Scientist: The nanobody covers a patch of helices, strands and loops on its target, the NRPS Kj12C-NDD and Kj12B-CDD construct from Xenorhabdus stockiae. Numbering runs sequentially along each chain.

The target is: GIDAAQIVDEALEQGITLFVVNNRLQYETSRDSIPTELLNKWKQHKQELIDFLNQLDSEEQTKGSGSGSGSGSGSLLKEKRKHFQAEQNSSQEYLRGEI

The starting nanobody is: QVQLVESGGGLVQAGDSLRLSCAASGRISYLYREAWFRQAPGKEREFVAAIRWIISKPYYADSVRGRFTISKDNAKNTVNLRMNSLKSEDTAIYYCAATGIGNREHSFPEENYYYWGQGTQVTVSS

In silico complex, binder last:
Amino acid sequence: GIDAAQIVDEALEQGITLFVVNNRLQYETSRDSIPTELLNKWKQHKQELIDFLNQLDSEEQTKGSGSGSGSGSGSLLKEKRKHFQAEQNSSQEYLRGEI
Amino acid sequence: QVQLVESGGGLVQAGDSLRLSCAASGRISYLYREAWFRQAPGKEREFVAAIRWIISKPYYADSVRGRFTISKDNAKNTVNLRMNSLKSEDTAIYYCAATGIGNREHSFPEENYYYWGQGTQVTVSS
Repeated sequence: GIDAAQIVDEALEQGITLFVVNNRLQYETSRDSIPTELLNKWKQHKQELIDFLNQLDSEEQTKGSGSGSGSGSGSLLKEKRKHFQAEQNSSQEYLRGEI
Repeated sequence: QVQLVESGGGLVQAGDSLRLSCAASGRISYLYREAWFRQAPGKEREFVAAIRWIISKPYYADSVRGRFTISKDNAKNTVNLRMNSLKSEDTAIYYCAATGIGNREHSFPEENYYYWGQGTQVTVSS
């Protein structure tokens, strides 16, 4: 059967990122549109893709490296909110949607 | 499986420009976002700028907007931070960080980045 990694790789080759937010499968791309056959394939394998992306995130979280340090206080919350606003305020056009 | 290496730090005068680079190697096809963070002495690490890997969409902290530019060189797999109009307040260790595709529900900025470089010192004297 079709492998979730192959579907994710296929999307990436087409310039489309698949990811999960609130346990829902989403995409983003600078393309003008999503090929219908890709969209149908993602819908058909939605739960398998969600499971793969969650597994991938879990594996990365346990194997990460570098000098990151966790905690902040109120200033971390301010930085988090500013980070969010900067992402939303970008004027570059792109498509984002839920599958 | 992703390695990040920063370069370009140094000592400059206020008003000068400086360019930092972050080279990514390993399994980079699954990268979602690369970012620069910085940490000044006695302060918490803070977000500076980030860029989406595939769509190359940049975003910035308010303190650097208009002065810093983040960009990606797809041929070299590097992310660059051009810093103009540097101020003494920009003095810090600058870290390159990256996160992969996957789940975005755990969205504290630093906790969302799984790969980190060693850091490069930027010192701005007045």

Colleague: All structures and binding effects here are computed, not measured, and may be mistaken.

Scientist: What does the opening round do, with p.Tyr32Trp in CDR1 and p.Tyr59Pro in CDR2?

Colleague: It gives a predicted loss. Binder Tyr32 originally touches target Thr17 and hydrogen-bonds to Glu28, while binder Tyr59 rests against target His83 and Glu87. The variant cannot be placed reliably. Losing a hydroxyl or constraining the backbone with proline could each hurt.

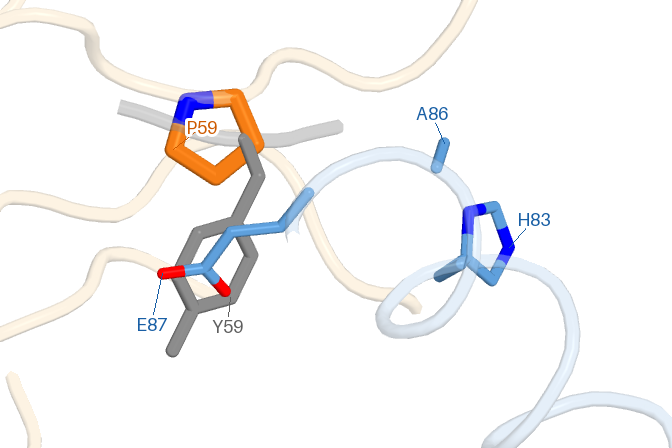
The p.Tyr59Pro site near target His83 and Glu87, with the old side chain gray, the new one orange and target residues blue. Here and below, any dashes link polar atoms that lie close in one sampled model; only those that persist from model to model count as bonds in the text.

Scientist: How about p.Tyr30Asn in CDR1 with p.Glu110Gln in CDR3?

Colleague: The predicted loss is large, and the binding arrangement is uncertain. Binder Tyr30 lies against target Val8, Leu12, Phe52 and Leu56 and hydrogen-bonds to Asp9, whereas binder Glu110 only grazes target Ser69. Small, polar asparagine probably suits that greasy patch poorly, though its effect is not isolated.

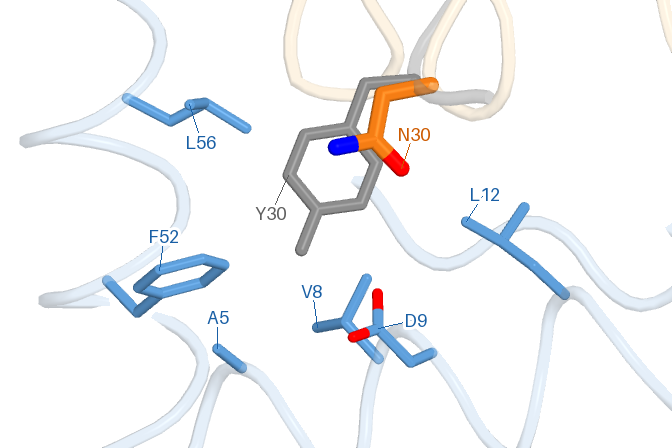
The p.Tyr30Asn variant laid onto the earlier pose, near target Val8, Asp9, Leu12, Phe52 and Leu56.

Scientist: And p.Tyr115Lys in CDR3?

Colleague: A predicted loss, with no dependable placement. The tyrosine leans on target Glu60 and hydrogen-bonds to it. Lysine offers a complementary charge, but that apparently cannot replace the ring and hydroxyl.

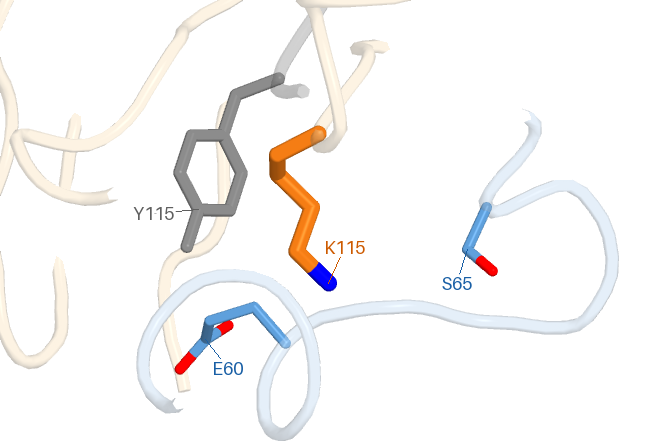
The p.Tyr115Lys site beside target Glu60 and Ser65.

Scientist: What comes of p.Lys57His in CDR2?

Colleague: Predicted binding is essentially unchanged. Lysine touches target Ser90 and Tyr94, while histidine meets Glu93 and Tyr94 as the binder moves. A full positive charge seems dispensable here. The starting design remains the running best.

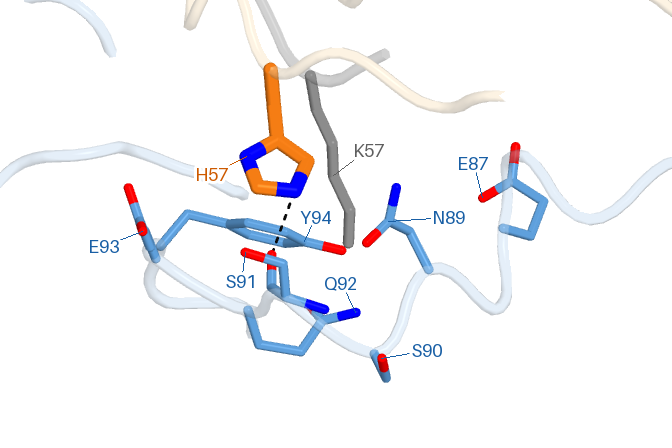
The p.Lys57His site near target Ser90, Glu93 and Tyr94.

Scientist: What about p.Ser56Asp, next door?

Colleague: That brings a predicted loss. Serine only brushes target Gln92, and the variant has no trustworthy docked structure. So slight a contact does not explain the result.

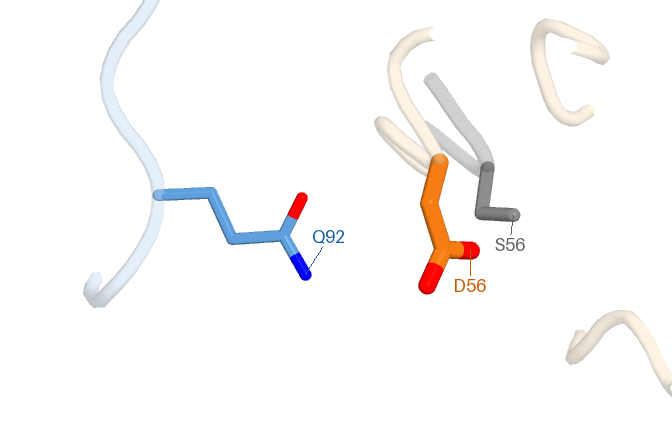
The p.Ser56Asp site beside target Gln92.

Scientist: How do p.Ile55Leu and p.Lys57Ile fare together in CDR2?

Colleague: They yield a predicted gain and enter the running best. Binder Leu55 keeps isoleucine's contacts with target Glu28, Thr29, Ser30 and Tyr94. Binder Ile57 gives up Ser90 but stays against Tyr94. A nonpolar neighbor may suit that ring, although neither substitution can be credited alone.

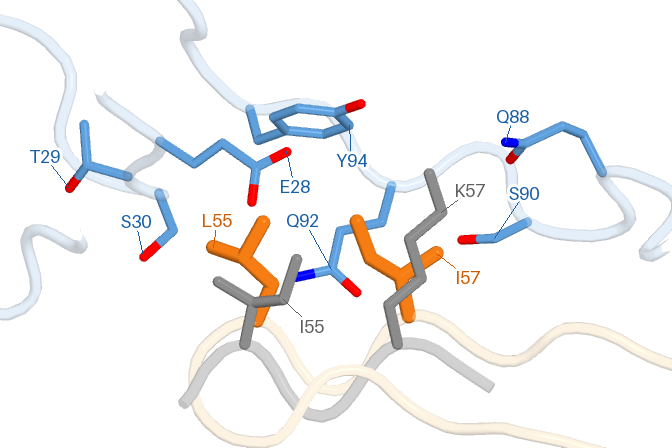
The p.Ile55Leu and p.Lys57Ile sites near target Glu28, Thr29, Ser30 and Tyr94.

Scientist: What follows from p.Ser29Arg in CDR1 with p.Ile54His in CDR2?

Colleague: A predicted gain, so both are carried forward. Serine hardly reaches target Leu12, whereas arginine forms a salt bridge with Asp9. Binder position 54 trades target Gly15 for Leu12. The binder also resettles, bringing its Tyr32 against target Phe19 and letting its Arg52 hydrogen-bond to Tyr94. Any of these could contribute.

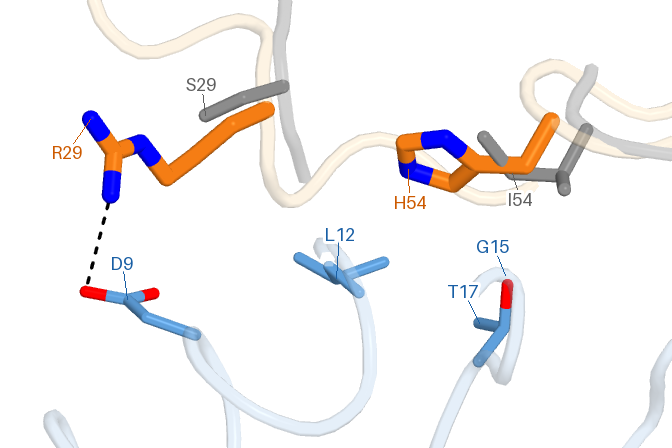
The p.Ser29Arg and p.Ile54His sites near target Asp9, Leu12 and Gly15.

Scientist: Where does p.Arg104Lys in CDR3 lead?

Colleague: To a predicted loss. Arginine's backbone hydrogen-bonds to the backbones of target Val20 and Asn22, and lysine keeps only Val20. Some contacts form elsewhere, but binder Tyr30 leaves target Phe52 and binder Ile101 leaves Phe19. Since the charge is preserved, the rearrangement may be responsible.

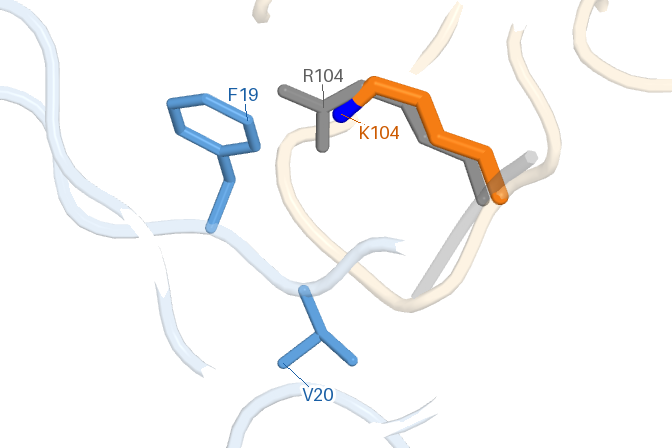
The p.Arg104Lys site near target Phe19 and Val20, with the old binder laid onto the new pose.

Scientist: And the neighboring p.Asn103Gln?

Colleague: This round ends in a predicted loss. Asparagine hydrogen-bonds to target Asn22 and Asn23. Glutamine still touches Val20 but bonds to Asn54 instead, and binder Ile101 loses its backbone bond to Val20. The longer side chain may pull the loop out of alignment.

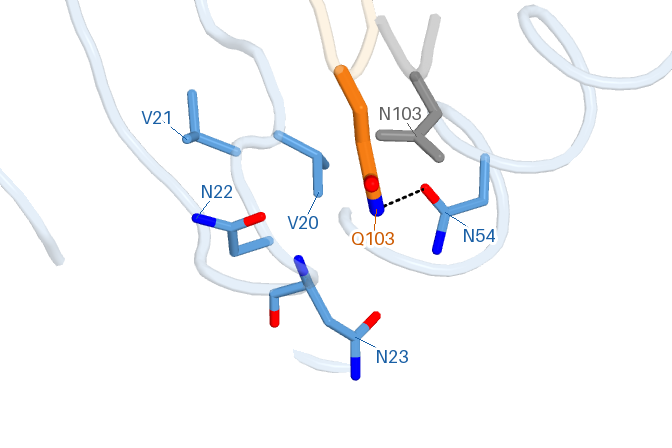
The p.Asn103Gln site near target Val20, Asn22, Asn23 and Asn54, with the old binder laid onto the new pose.

Scientist: What happens with p.Ile101Leu, also in CDR3?

Colleague: A predicted gain makes it the running best. Leucine keeps target Phe19, Leu53 and the backbone bond to Val20, but drops Leu56. As the binder adjusts, its Gly102 backbone bonds to target Asp57. Leucine's branching may fit this hydrophobic spot better, though the contacts do not settle it.

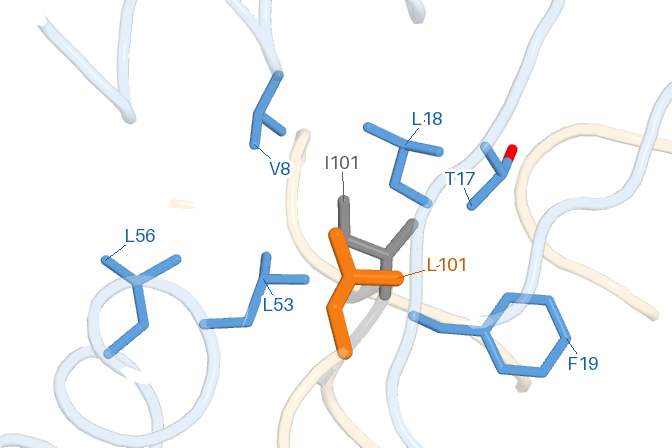
The p.Ile101Leu site near target Phe19, Leu53 and Leu56.

Scientist: How does p.Tyr114Phe in CDR3 compare?

Colleague: The prediction stays level, so tyrosine remains. Both rings rest on target Asp57, and phenylalanine adds Thr62 in a shifted complex. The hydroxyl appears unnecessary in this design.

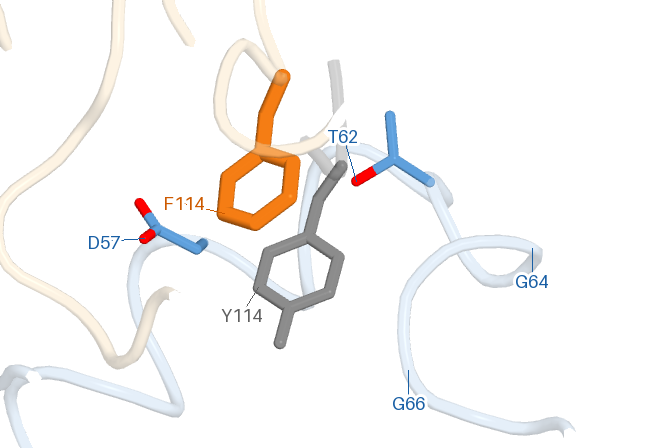
The p.Tyr114Phe site near target Asp57 and Thr62.

Scientist: What of p.Tyr59Val in CDR2 with p.His106Tyr in CDR3?

Colleague: There is no clear predicted change, and neither is kept. Binder Tyr59 by now has no consistent partner, while valine reaches target Glu87. Binder His106 skims target Val21 and Asn22, and its replacement finds no lasting contact. Both positions look peripheral here.

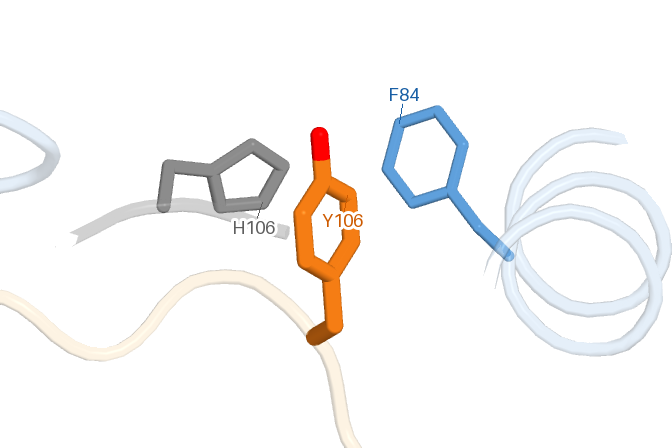
The p.His106Tyr site near target Phe84, with the old binder laid onto the new pose.

Scientist: And p.Leu55Ile in CDR2 with p.Ser107Gly in CDR3?

Colleague: Predicted binding holds steady, leaving the running best as it is. Isoleucine retains target Glu28 and Tyr94, loses Thr29 and makes a backbone hydrogen bond to Gln92. Serine has no regular partner, and glycine just grazes target Phe84. Either isomer seems acceptable at binder position 55.

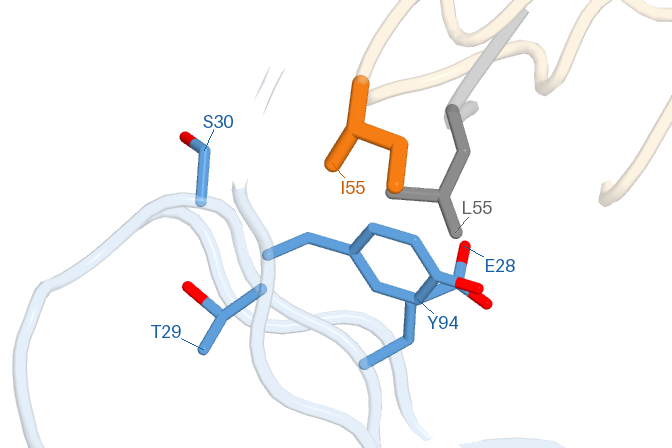
The p.Leu55Ile site near target Glu28, Thr29 and Tyr94.

Scientist: What is the result of p.Arg29Trp in CDR1 with p.Ser107Thr in CDR3?

Colleague: A predicted tie, so neither carries forward. Tryptophan replaces the salt bridge to target Asp9 with a hydrogen bond and lies against Leu12 and Glu13. Threonine reaches target Phe84. The added packing may offset the lost charge pair.

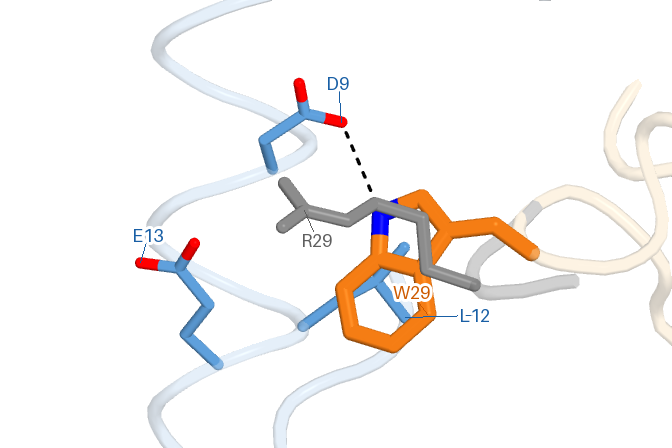
The p.Arg29Trp site near target Asp9, Leu12 and Glu13.

Scientist: How does p.Arg104Val in CDR3 turn out?

Colleague: It produces a predicted gain and joins the running best. Here arginine's contact is a backbone bond to target Asn22. Valine instead bonds to the Val20 backbone and nestles against Phe19 and Val21, although binder Gly102 and Asn103 lose some hydrogen bonds. Valine is nonpolar and favors extended backbones, so it plausibly suits this strand better than arginine or lysine.

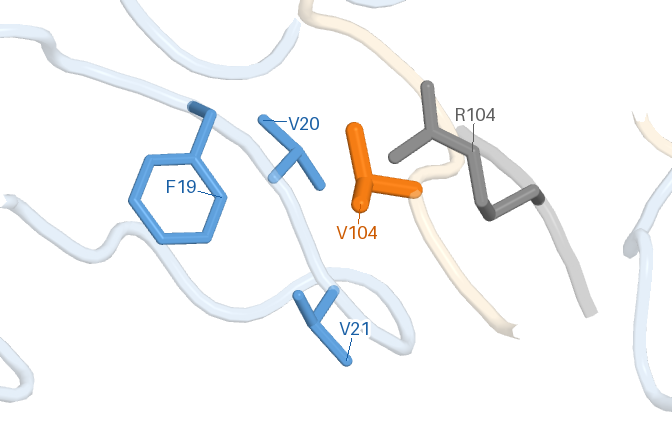
The p.Arg104Val site near target Phe19, Val20 and Val21, with the old binder laid onto the new pose.

Scientist: And p.Glu105Tyr beside it?

Colleague: No real difference is predicted, and glutamate stays. It lightly touches target Asn22 and Arg81, whereas tyrosine lies against Arg81. That closer contact apparently adds little.

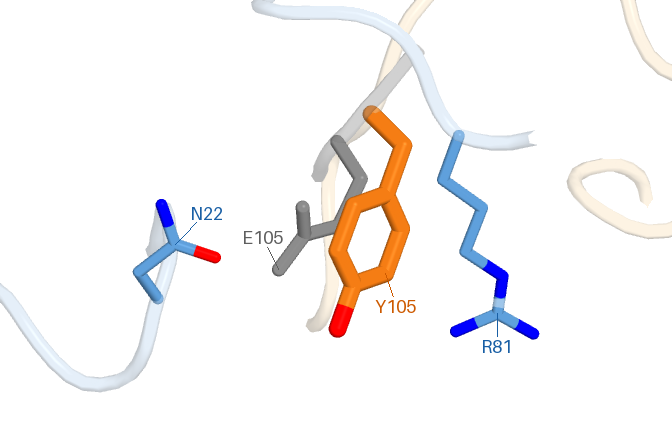
The p.Glu105Tyr site near target Asn22 and Arg81.

Scientist: Which design is best overall?

Colleague: The one combining p.Ser29Arg, p.Ile54His, p.Ile55Leu, p.Lys57Ile, p.Ile101Leu and p.Arg104Val. It shows a large predicted gain over the start, and its interface is modelled with confidence.

Its sequence is: QVQLVESGGGLVQAGDSLRLSCAASGRIRYLYREAWFRQAPGKEREFVAAIRWHLSIPYYADSVRGRFTISKDNAKNTVNLRMNSLKSEDTAIYYCAATGLGNVEHSFPEENYYYWGQGTQVTVSS

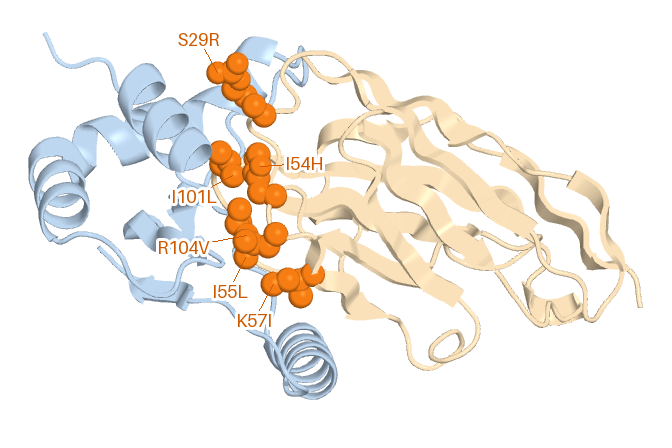
The whole final complex, with the target pale blue, the binder pale orange and side chains that differ from the start as orange spheres.

Scientist: So what does this target want from a binder?

Colleague: The predictions favor a CDR3 that hydrogen-bonds to the backbone of target Val20, with binder Leu101 and Val104 covering the hydrophobic Phe19, Val21 and Leu53, and the short, polar Asn103 between them. They also favor binder Tyr30 on the nonpolar patch around target Leu12, with His54 alongside, and aliphatic side chains at binder positions 55 and 57 against target Tyr94.

The target's acidic residues take polar partners in the modelled complex. Asp9 meets binder Arg29 and Tyr30, Glu28 meets binder Tyr32 and Arg52, and Asp57 meets binder Tyr115. Binder positions 105 to 107 and 114 tolerate the substitutions tried.

The predictions argue against aspartate at binder position 56, glutamine at 103 and lysine at 104 or 115. Because they come from paired substitutions, the warnings against shrinking Tyr30, enlarging Tyr32 or placing proline at 59 are less certain.